Antibody Fv variants against a DUF3127 domain-containing protein

The target is a DUF3127 domain-containing protein from the Chryseobacterium group. The site facing the antibody combines loops, strands and a short stretch of helix.

Target sequence: MKLKATIVDETSPDHNSVIVSFEGDKNKKHFEIKCDFNPYVHKMRKWDSWEFSITWDSEIYTDKKTGEKSYFTYLICQRAVEINSPYGKKD

Starting Fv: VH: QVQLVQSGAEVKKPGSSVKVSCKASGGSFSDDEYSWVRQAPGQGLEYLGWIYPDESVTKYNEKFKGRVTITADKSTSTAYMELSSLRSEDTAVYYCARGKTTLYGSSPMIYWGQGTMVTVSS VL: DVVMTQSPLSLPVTLGQPASISCRSSQSLRFSKRNNYLYWFQQRPGQSPRRLIYKGSNRDSGVPDRFSGSGSGTDFTLKISRVEAEDVGVYYCMQNNGGGATFGQGTKLEIK

The two are predicted to dock like this:
């Protein structure tokens, strides 16, 4: 699924996550997208607009003490394409 | 075919600096990333840091804070690692390793240089 | 900081027998269902390290199919289905989540 989003938090050389708000979300909710590359290295900067090819993934954690299950949903970036940047030309 | 050729062995005194080079040849140089890893005699592999030359982005292992500097020269396809304030514990073989990172994914440390022995002795 | 722990640290194996090396991460390395930020390297005596497995279970080009990687999240295994003399060396797991790397201590594989 291809979704357009604005990056709403600083990217970091320390991890492969980017925090975004999706286009058309009137409530401007923030979502983490996990990438197989470092977004900071590729100049994915706060307030840049990008199109993300996204899939969903899940993880189930079962508490050994209680047997209770927790379900974690992840947004996974397969590829990303820049739409525009308020910073203009990247040097 | 990709090759990484490192500079020759060095003998250094405590307190001095060493700069090791890693020249890349073959293949495409776009999206290259370079990592530096050392191995003391009889010991395991220890990560030092990394550079993405296209954007001059670096990341260092915090253990070496302030002592390691990693640079690159895109025009010569050469990465450099400089370690300052040398101690006897810095005696090791220093490796460079080349990987790739793209907007479609990353693959670290695909190719390795031959290693550079750095001996720190008084 | 991510801590990588290998076991065993020393692995004597009879030629032709299987070998199994365990690697545990202090943090989940899961990127997706099939891919983890986990890599395996082989270092033969006197040589530079060589990557065997990328992203947890993917064999690099030229790596014999007797090598396989498995596991997900925090627990990973490198298996050699039938050890050959050329497999002697030290094996390292490594995490790399895009911002840097951490190696395990290494597992020395020897023929007994």
């Amino acid at each position: 699924m291809k979704l357009k989003a604005t990056i709403v938090d600083e990217t970091s050389p320390d991890h492969n996550s980017v925090i975004v708000s999706f286009e058309g979300d009137k409530n401007k909710k923030h979502f983490e997208i996990k990438c197989d590359f470092n977004p900071y290295v590729h100049k994915m900067r706060k307030w840049d607009s990008w199109e993300f090819s996204i899939t969903w993934d899940s993880e189930i954690y079962t508490d050994k003490k209680t047997g209770e299950k927790s379900y974690f949903t992840y947004l996974i970036c397969q590829r990303a394409v820049e739409i525009n940047s308020p910073y203009g030309k990247k040097d | 075919q990709v090759q990484l050729v490192q500079s020759g062995a060095e003998v250094k005194k405590p307190g001095s600096s060493v700069k090791v080079s890693c020249k890349a040849s073959g293949g495409s140089f776009s999206d290259d990333e370079y990592s530096w890893v050392r191995q003391a005699p009889g010991q395991g592999l220890e990560y030092l840091g990394w550079i993405y030359p296209d954007e001059s982005v670096t990341k260092y292992n915090e253990k070496f804070k302030g002592r390691v500097t990693i640079t690159a020269d895109k025009s010569t396809s050469t990465a450099y690692m400089e370690l300052s304030s040398l101690r006897s514990e810095d005696t090791a073989v220093y490796y460079c390793a080349r990987g790739k990172t793209t907007l479609y994914g990353s693959s670290p440390m695909i190719y390795w240089g031959q290693g550079t022995m750095v001996t720190v002795s008084s | 900081d991510v801590v990588m722990t290998q076991s065993p640290l020393s692995l004597p194996v009879t030629l032709g027998q299987p070998a199994s090396i365990s690697c545990r991460s202090s943090q989940s390395l899961r990127f997706s269902k099939r891919n983890n930020y986990l890599y395996w390297f082989q270092q033969r005596p006197g040589q530079s390290p060589r990557r065997l497995i990328y992203k947890g279970s993917n064999r690099d080009s030229g790596v014999p199919d007797r090598f396989s990687g498995s596991g997900s999240g925090t627990d990973f295994t490198l298996k050699i289905s039938r050890v050959e003399a050329e497999d002697v060396g030290v094996y390292y797991c490594m995490q790399n989540n895009g911002g840097g790397a951490t190696f395990g201590q290494g597992t020395k594989l020897e023929i007994k």

All structures and binding outcomes here are computed predictions, not measurements. Antibody residues are marked HC (heavy chain) or LC (light chain) and numbered sequentially along each chain shown. Unmarked residues belong to the target.

In the starting model, CDR-H2 lies against target Val41 and Lys43, CDR-H3 reaches Asp36, His42 and Arg79, and CDR-L1 covers Lys34 to Asp36 and Asp57 to Glu59. Each variant is built on and compared with the baseline, the best design up to that point.

When HC Asp54Ser is modeled, the complex with the target is essentially unaffected. Neither aspartate nor serine makes a lasting contact from this CDR-H2 position, so the negative charge appears to matter little. The starting design remains the baseline.

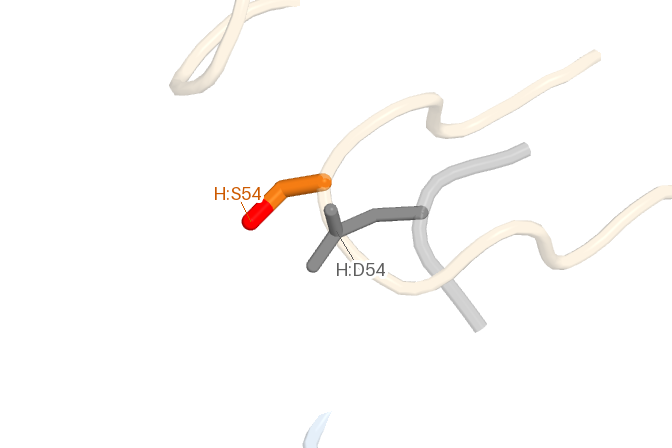
HC Asp54Ser, with no target residue near enough to draw; close-ups show the old side chain in gray, the new one in orange and target residues in blue. Dashes in these pictures mark polar contacts in a single prediction; some don't hold up in repeat predictions, and the text doesn't count them.

Our model suggests that LC Arg30Asn hinders recognition of the target. In CDR-L1, the arginine forms a salt bridge with Asp57, hydrogen bonds to the Ser58 backbone and rests against Glu59. Asparagine is shorter and neutral, and probably cannot engage this acidic strand in the same way, although the variant's structure is too uncertain to show it. Arginine stays.

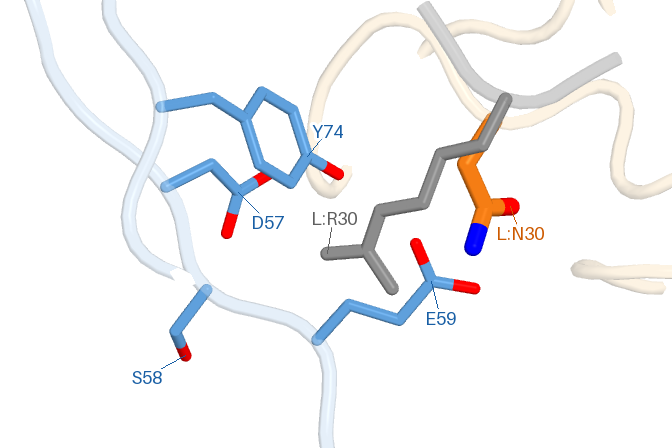
LC Arg30Asn with target Asp57, Ser58, Glu59 and Tyr74.

Grafting HC Tyr104Trp onto the baseline leaves its predicted grip on the target about the same. Both aromatic side chains lie against Arg79 from CDR-H3. The larger ring finds no additional partner, and the mutation is not kept.

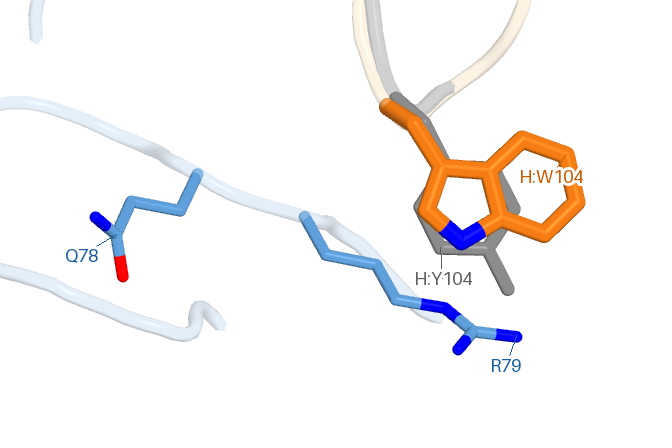
HC Tyr104Trp with target Gln78 and Arg79.

When HC Glu55Asn is modeled, the complex is stabilized. The CDR-H2 glutamate sits against Lys43 without forming a salt bridge. Asparagine keeps that contact and adds a hydrogen bond to the Val41 backbone, while HC Val57 loses touch with Val41. An amide can donate a hydrogen bond to a backbone carbonyl, which a carboxylate cannot, and this may contribute to the gain. The variant becomes the baseline.

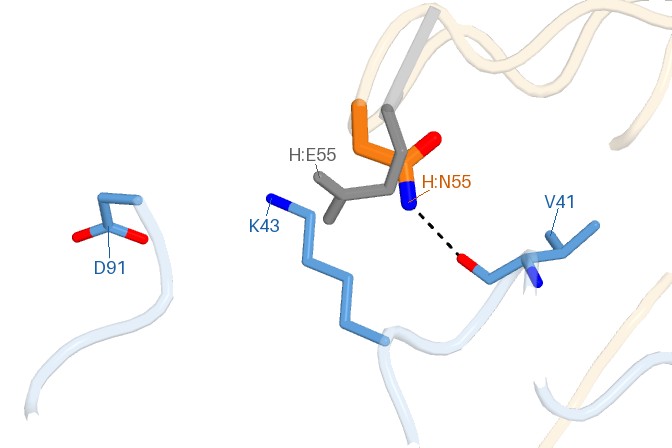
HC Glu55Asn with target Val41, Lys43 and Asp91.

The model suggests that LC Arg30Glu impairs recognition. In the current baseline, the arginine forms salt bridges with both Asp57 and Glu59. The variant cannot be placed reliably, but glutamate would bring a negative charge up to these acidic residues. Together with the asparagine result, this points to a preference for a long, positive side chain, and arginine is retained.

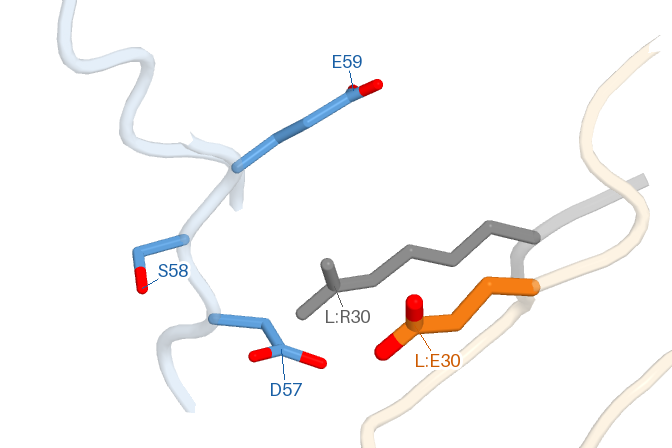
LC Arg30Glu with target Asp57, Ser58 and Glu59.

Introducing HC Tyr52Ile into the baseline loosens its predicted grip. The CDR-H2 tyrosine rests on Val41 in the target's helix. Isoleucine would seem a reasonable partner for valine, but the variant yields no dependable structure, so the contacts leave the loss unexplained. The mutation is dropped.

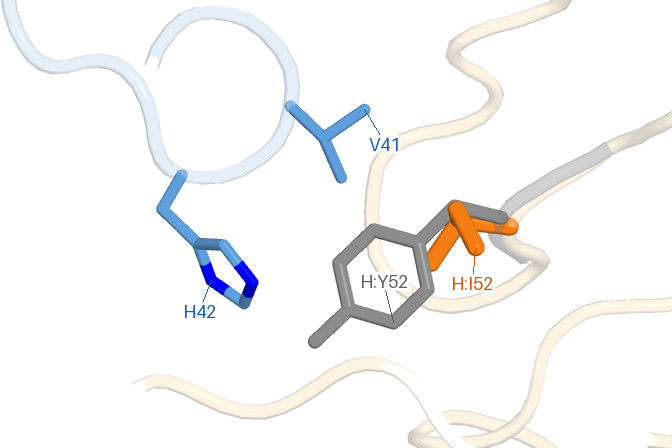
HC Tyr52Ile with target Val41 and His42.

When HC Thr102Gln + LC Lys55Asp is modeled, the complex is strongly destabilized. HC Thr102 in CDR-H3 only grazes Phe37 and His42, whereas LC Lys55 in CDR-L2 forms a salt bridge with Asp36. Where the new side chains sit is uncertain. Replacing an attractive charge pair with a repulsive one is a plausible cause, but neither mutation is tested alone, and the longer glutamine may also contribute. Neither is carried forward.

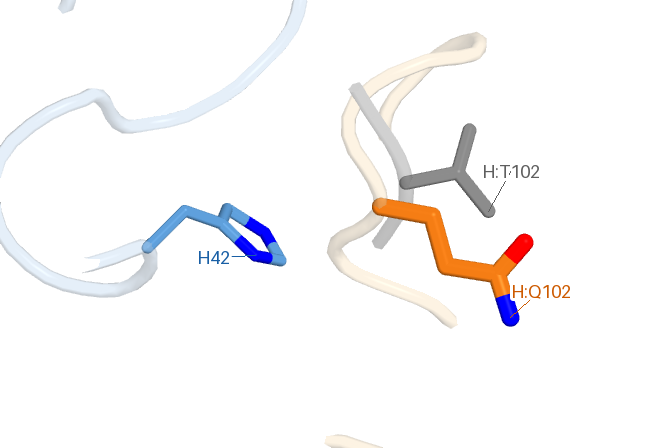
HC Thr102Gln with target His42.

Our model indicates that HC Asn55Tyr hinders recognition. The ring lies against Val41 and Lys43, but the hydrogen bond to the Val41 backbone is gone. Elsewhere, HC Thr101 loses its hydrogen bond to His42 and HC Ser106 its contact with Phe37, while LC Phe31 picks up Gln78. The added packing apparently does not repay these losses, so asparagine stays.

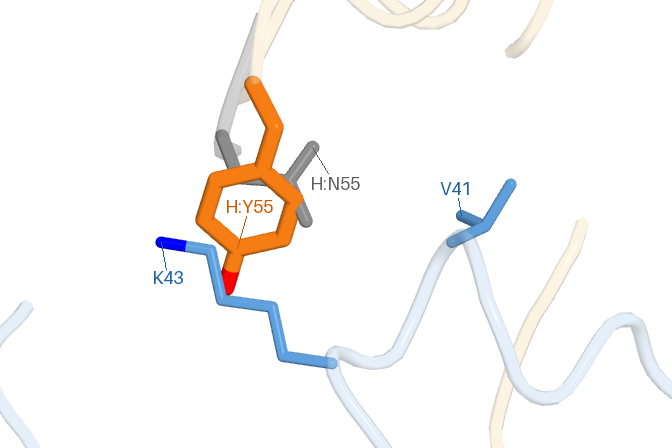
HC Asn55Tyr with target Val41 and Lys43.

Grafting HC Tyr52Thr onto the baseline leaves its predicted hold roughly unchanged. Threonine still touches Val41, and HC Val57 regains contact with that residue. Meanwhile, HC Asn55 parts from Lys43 and LC Arg30 loses its salt bridge with Glu59. The aromatic ring seems dispensable here, though replacing it brings no advantage, and the baseline stands.

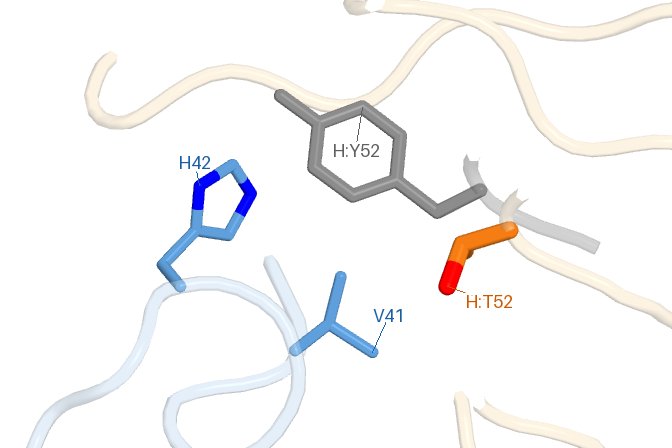
HC Tyr52Thr with target Val41 and His42.

With HC Tyr52Val, the modeled complex is about as stable as before. Valine takes over the tyrosine's contact with Val41, and again HC Val57 gains Val41 as HC Asn55 loses Lys43. Threonine and valine are both beta-branched, so branching alone cannot account for the isoleucine result. Its extra carbon may simply fit awkwardly. Tyrosine is kept.

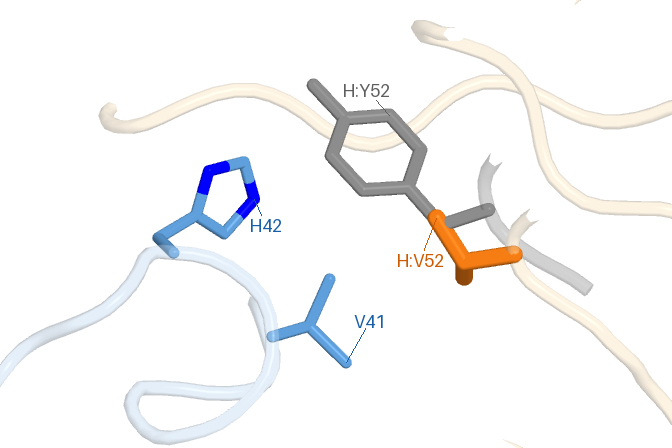
HC Tyr52Val with target Val41 and His42.

The model suggests that HC Asn55His has little effect on recognition. Histidine gives up the hydrogen bond to the Val41 backbone and lies against His42 and Lys43. That bond therefore seems replaceable when a fairly compact polar side chain finds other contacts. The baseline keeps asparagine.

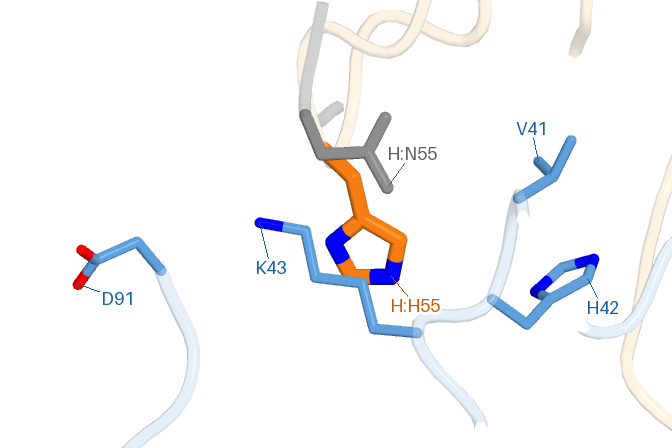
HC Asn55His with target Val41, His42, Lys43 and Asp91.

Placing LC Phe31Met on the baseline weakens its predicted grip. This CDR-L1 phenylalanine nestles against Lys34, Cys35, Asp36 and Ile76, and its backbone hydrogen bonds to Lys34. No trustworthy arrangement emerges for methionine. Although also hydrophobic, a flexible chain may cover this patch less well than a flat, rigid ring. Phenylalanine remains.

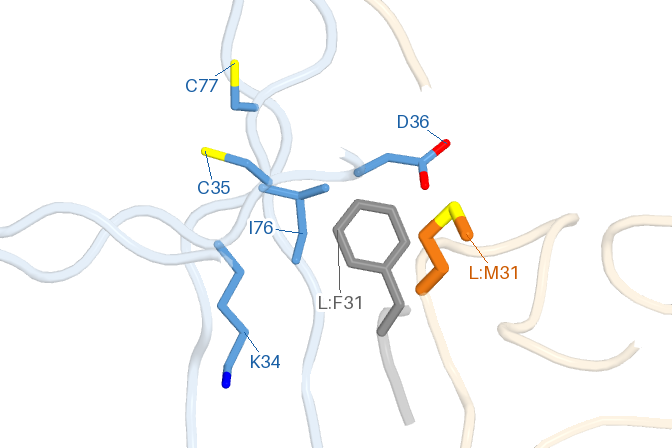
LC Phe31Met with target Lys34, Cys35, Asp36, Ile76 and Cys77.

When HC Asn55Met is modeled, the complex is destabilized. Methionine keeps the contact with Lys43 but has neither asparagine's hydrogen bond to Val41 nor histidine's contact with His42. It seems to remove a useful interaction without supplying another, and it is not adopted.

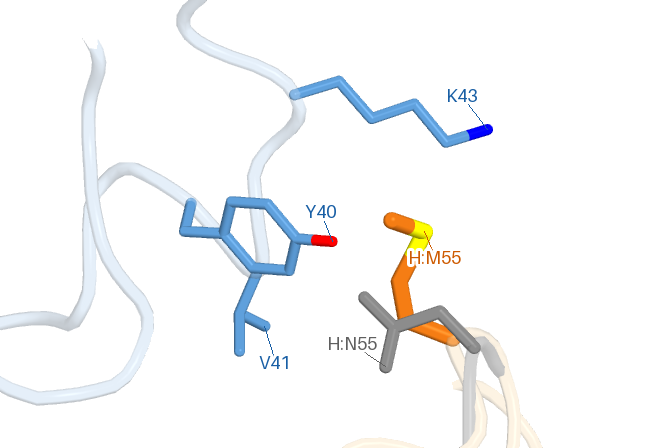
HC Asn55Met, with the previous binder overlaid on the new pose, beside target Tyr40, Val41 and Lys43.

Our model suggests that HC Tyr104Glu enhances recognition of the target. Glutamate lies along Arg79 as tyrosine does, and also forms a salt bridge with it. Next door, HC Leu103 gains packing against Ala80, while HC Ser106 loses contact with Phe37. Since tryptophan makes little difference at this position, complementary charge probably counts for more than aromatic surface. This variant, which also carries HC Asn55, becomes the baseline.

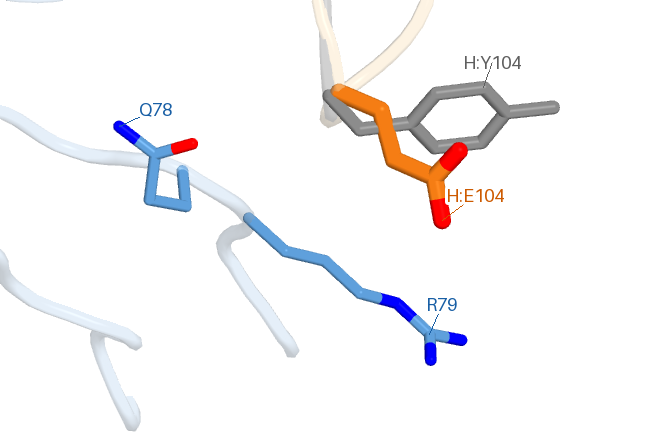
HC Tyr104Glu with target Gln78 and Arg79.

Grafting HC Trp50Tyr + HC Thr101Asn onto the baseline greatly loosens its predicted grip. In CDR-H2, tyrosine meets Val41 as tryptophan does. In CDR-H3, asparagine preserves threonine's hydrogen bond to His42 and adds another through its own backbone. HC Val57 gains Val41, but HC Leu103 loses its packing against Ala80, and LC Phe31 its backbone hydrogen bond to Lys34. These modest shifts do not readily explain so large a drop, and the effects of the two mutations cannot be separated. Both are discarded.

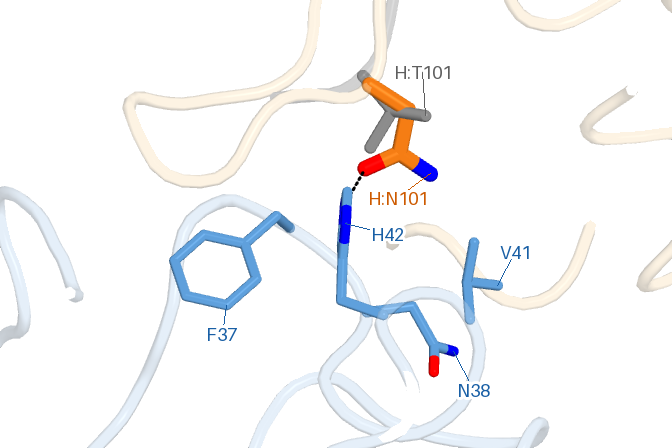
HC Thr101Asn with target Phe37, Asn38, Val41 and His42.

When HC Asp54Pro + LC Gly99Ile is modeled, the complex is stabilized. In CDR-L3, glycine has no persistent contact, whereas isoleucine settles against the target loop at Asp14, His15 and Asn16. HC position 54 makes no steady contact before or after. HC Val57 gains packing against Val41 and HC Thr101 against His42, while LC Tyr37 loses its hydrogen bond to the Cys35 backbone. Isoleucine may help by covering more surface, and proline by stiffening CDR-H2, but neither is tested alone. Both enter the baseline.

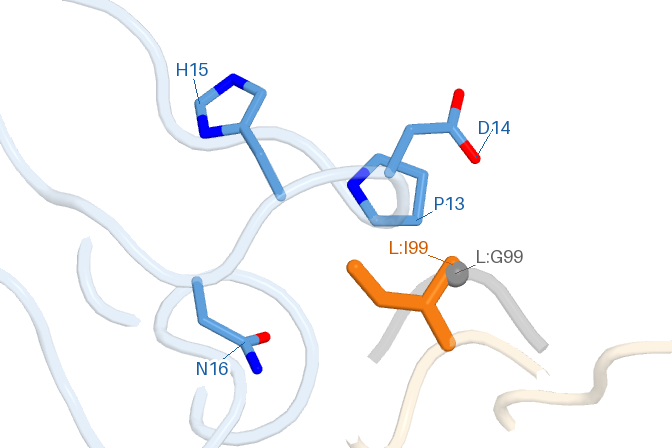
LC Gly99Ile with target Pro13, Asp14, His15 and Asn16.

The best design of the series is the starting Fv with HC Asp54Pro + HC Glu55Asn + HC Tyr104Glu + LC Gly99Ile. It is predicted to bind far better than the start, and its interface is modeled with moderate confidence.

Final Fv: VH: QVQLVQSGAEVKKPGSSVKVSCKASGGSFSDDEYSWVRQAPGQGLEYLGWIYPPNSVTKYNEKFKGRVTITADKSTSTAYMELSSLRSEDTAVYYCARGKTTLEGSSPMIYWGQGTMVTVSS VL: DVVMTQSPLSLPVTLGQPASISCRSSQSLRFSKRNNYLYWFQQRPGQSPRRLIYKGSNRDSGVPDRFSGSGSGTDFTLKISRVEAEDVGVYYCMQNNGIGATFGQGTKLEIK

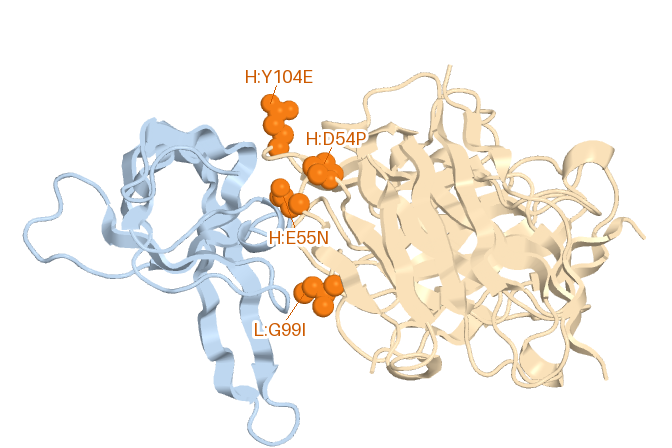
The whole final complex, with the target in pale blue, the binder in pale orange and the side chains that differ from the start as orange spheres.

Against this target, the predictions favor matching its exposed charges. That means arginine at LC 30 for Asp57 and Glu59, and glutamate at HC 104 for Arg79. The best design also keeps LC Lys55 paired with Asp36 and HC Lys59 with Asp14, though the former is changed only in a double mutant and the latter is never varied.

Near the target's helix, the predictions favor a compact, neutral, polar residue at HC 55, either asparagine or histidine. HC 52 accepts tyrosine, threonine or valine against Val41. At LC 31, an aromatic ring is preferred over Lys34 to Asp36 and Ile76. HC Leu103, also never varied, supplies hydrophobic contact with target Phe37, His42, Trp50 and Ala80. Isoleucine at LC 99, covering Asp14 to Asn16, is favored in combination with proline at HC 54.

The predictions argue against asparagine or glutamate at LC 30, methionine at LC 31, isoleucine at HC 52, and tyrosine or methionine at HC 55. The largest predicted losses come from HC Thr102Gln + LC Lys55Asp and HC Trp50Tyr + HC Thr101Asn, so the original residues are the safer choice at those positions.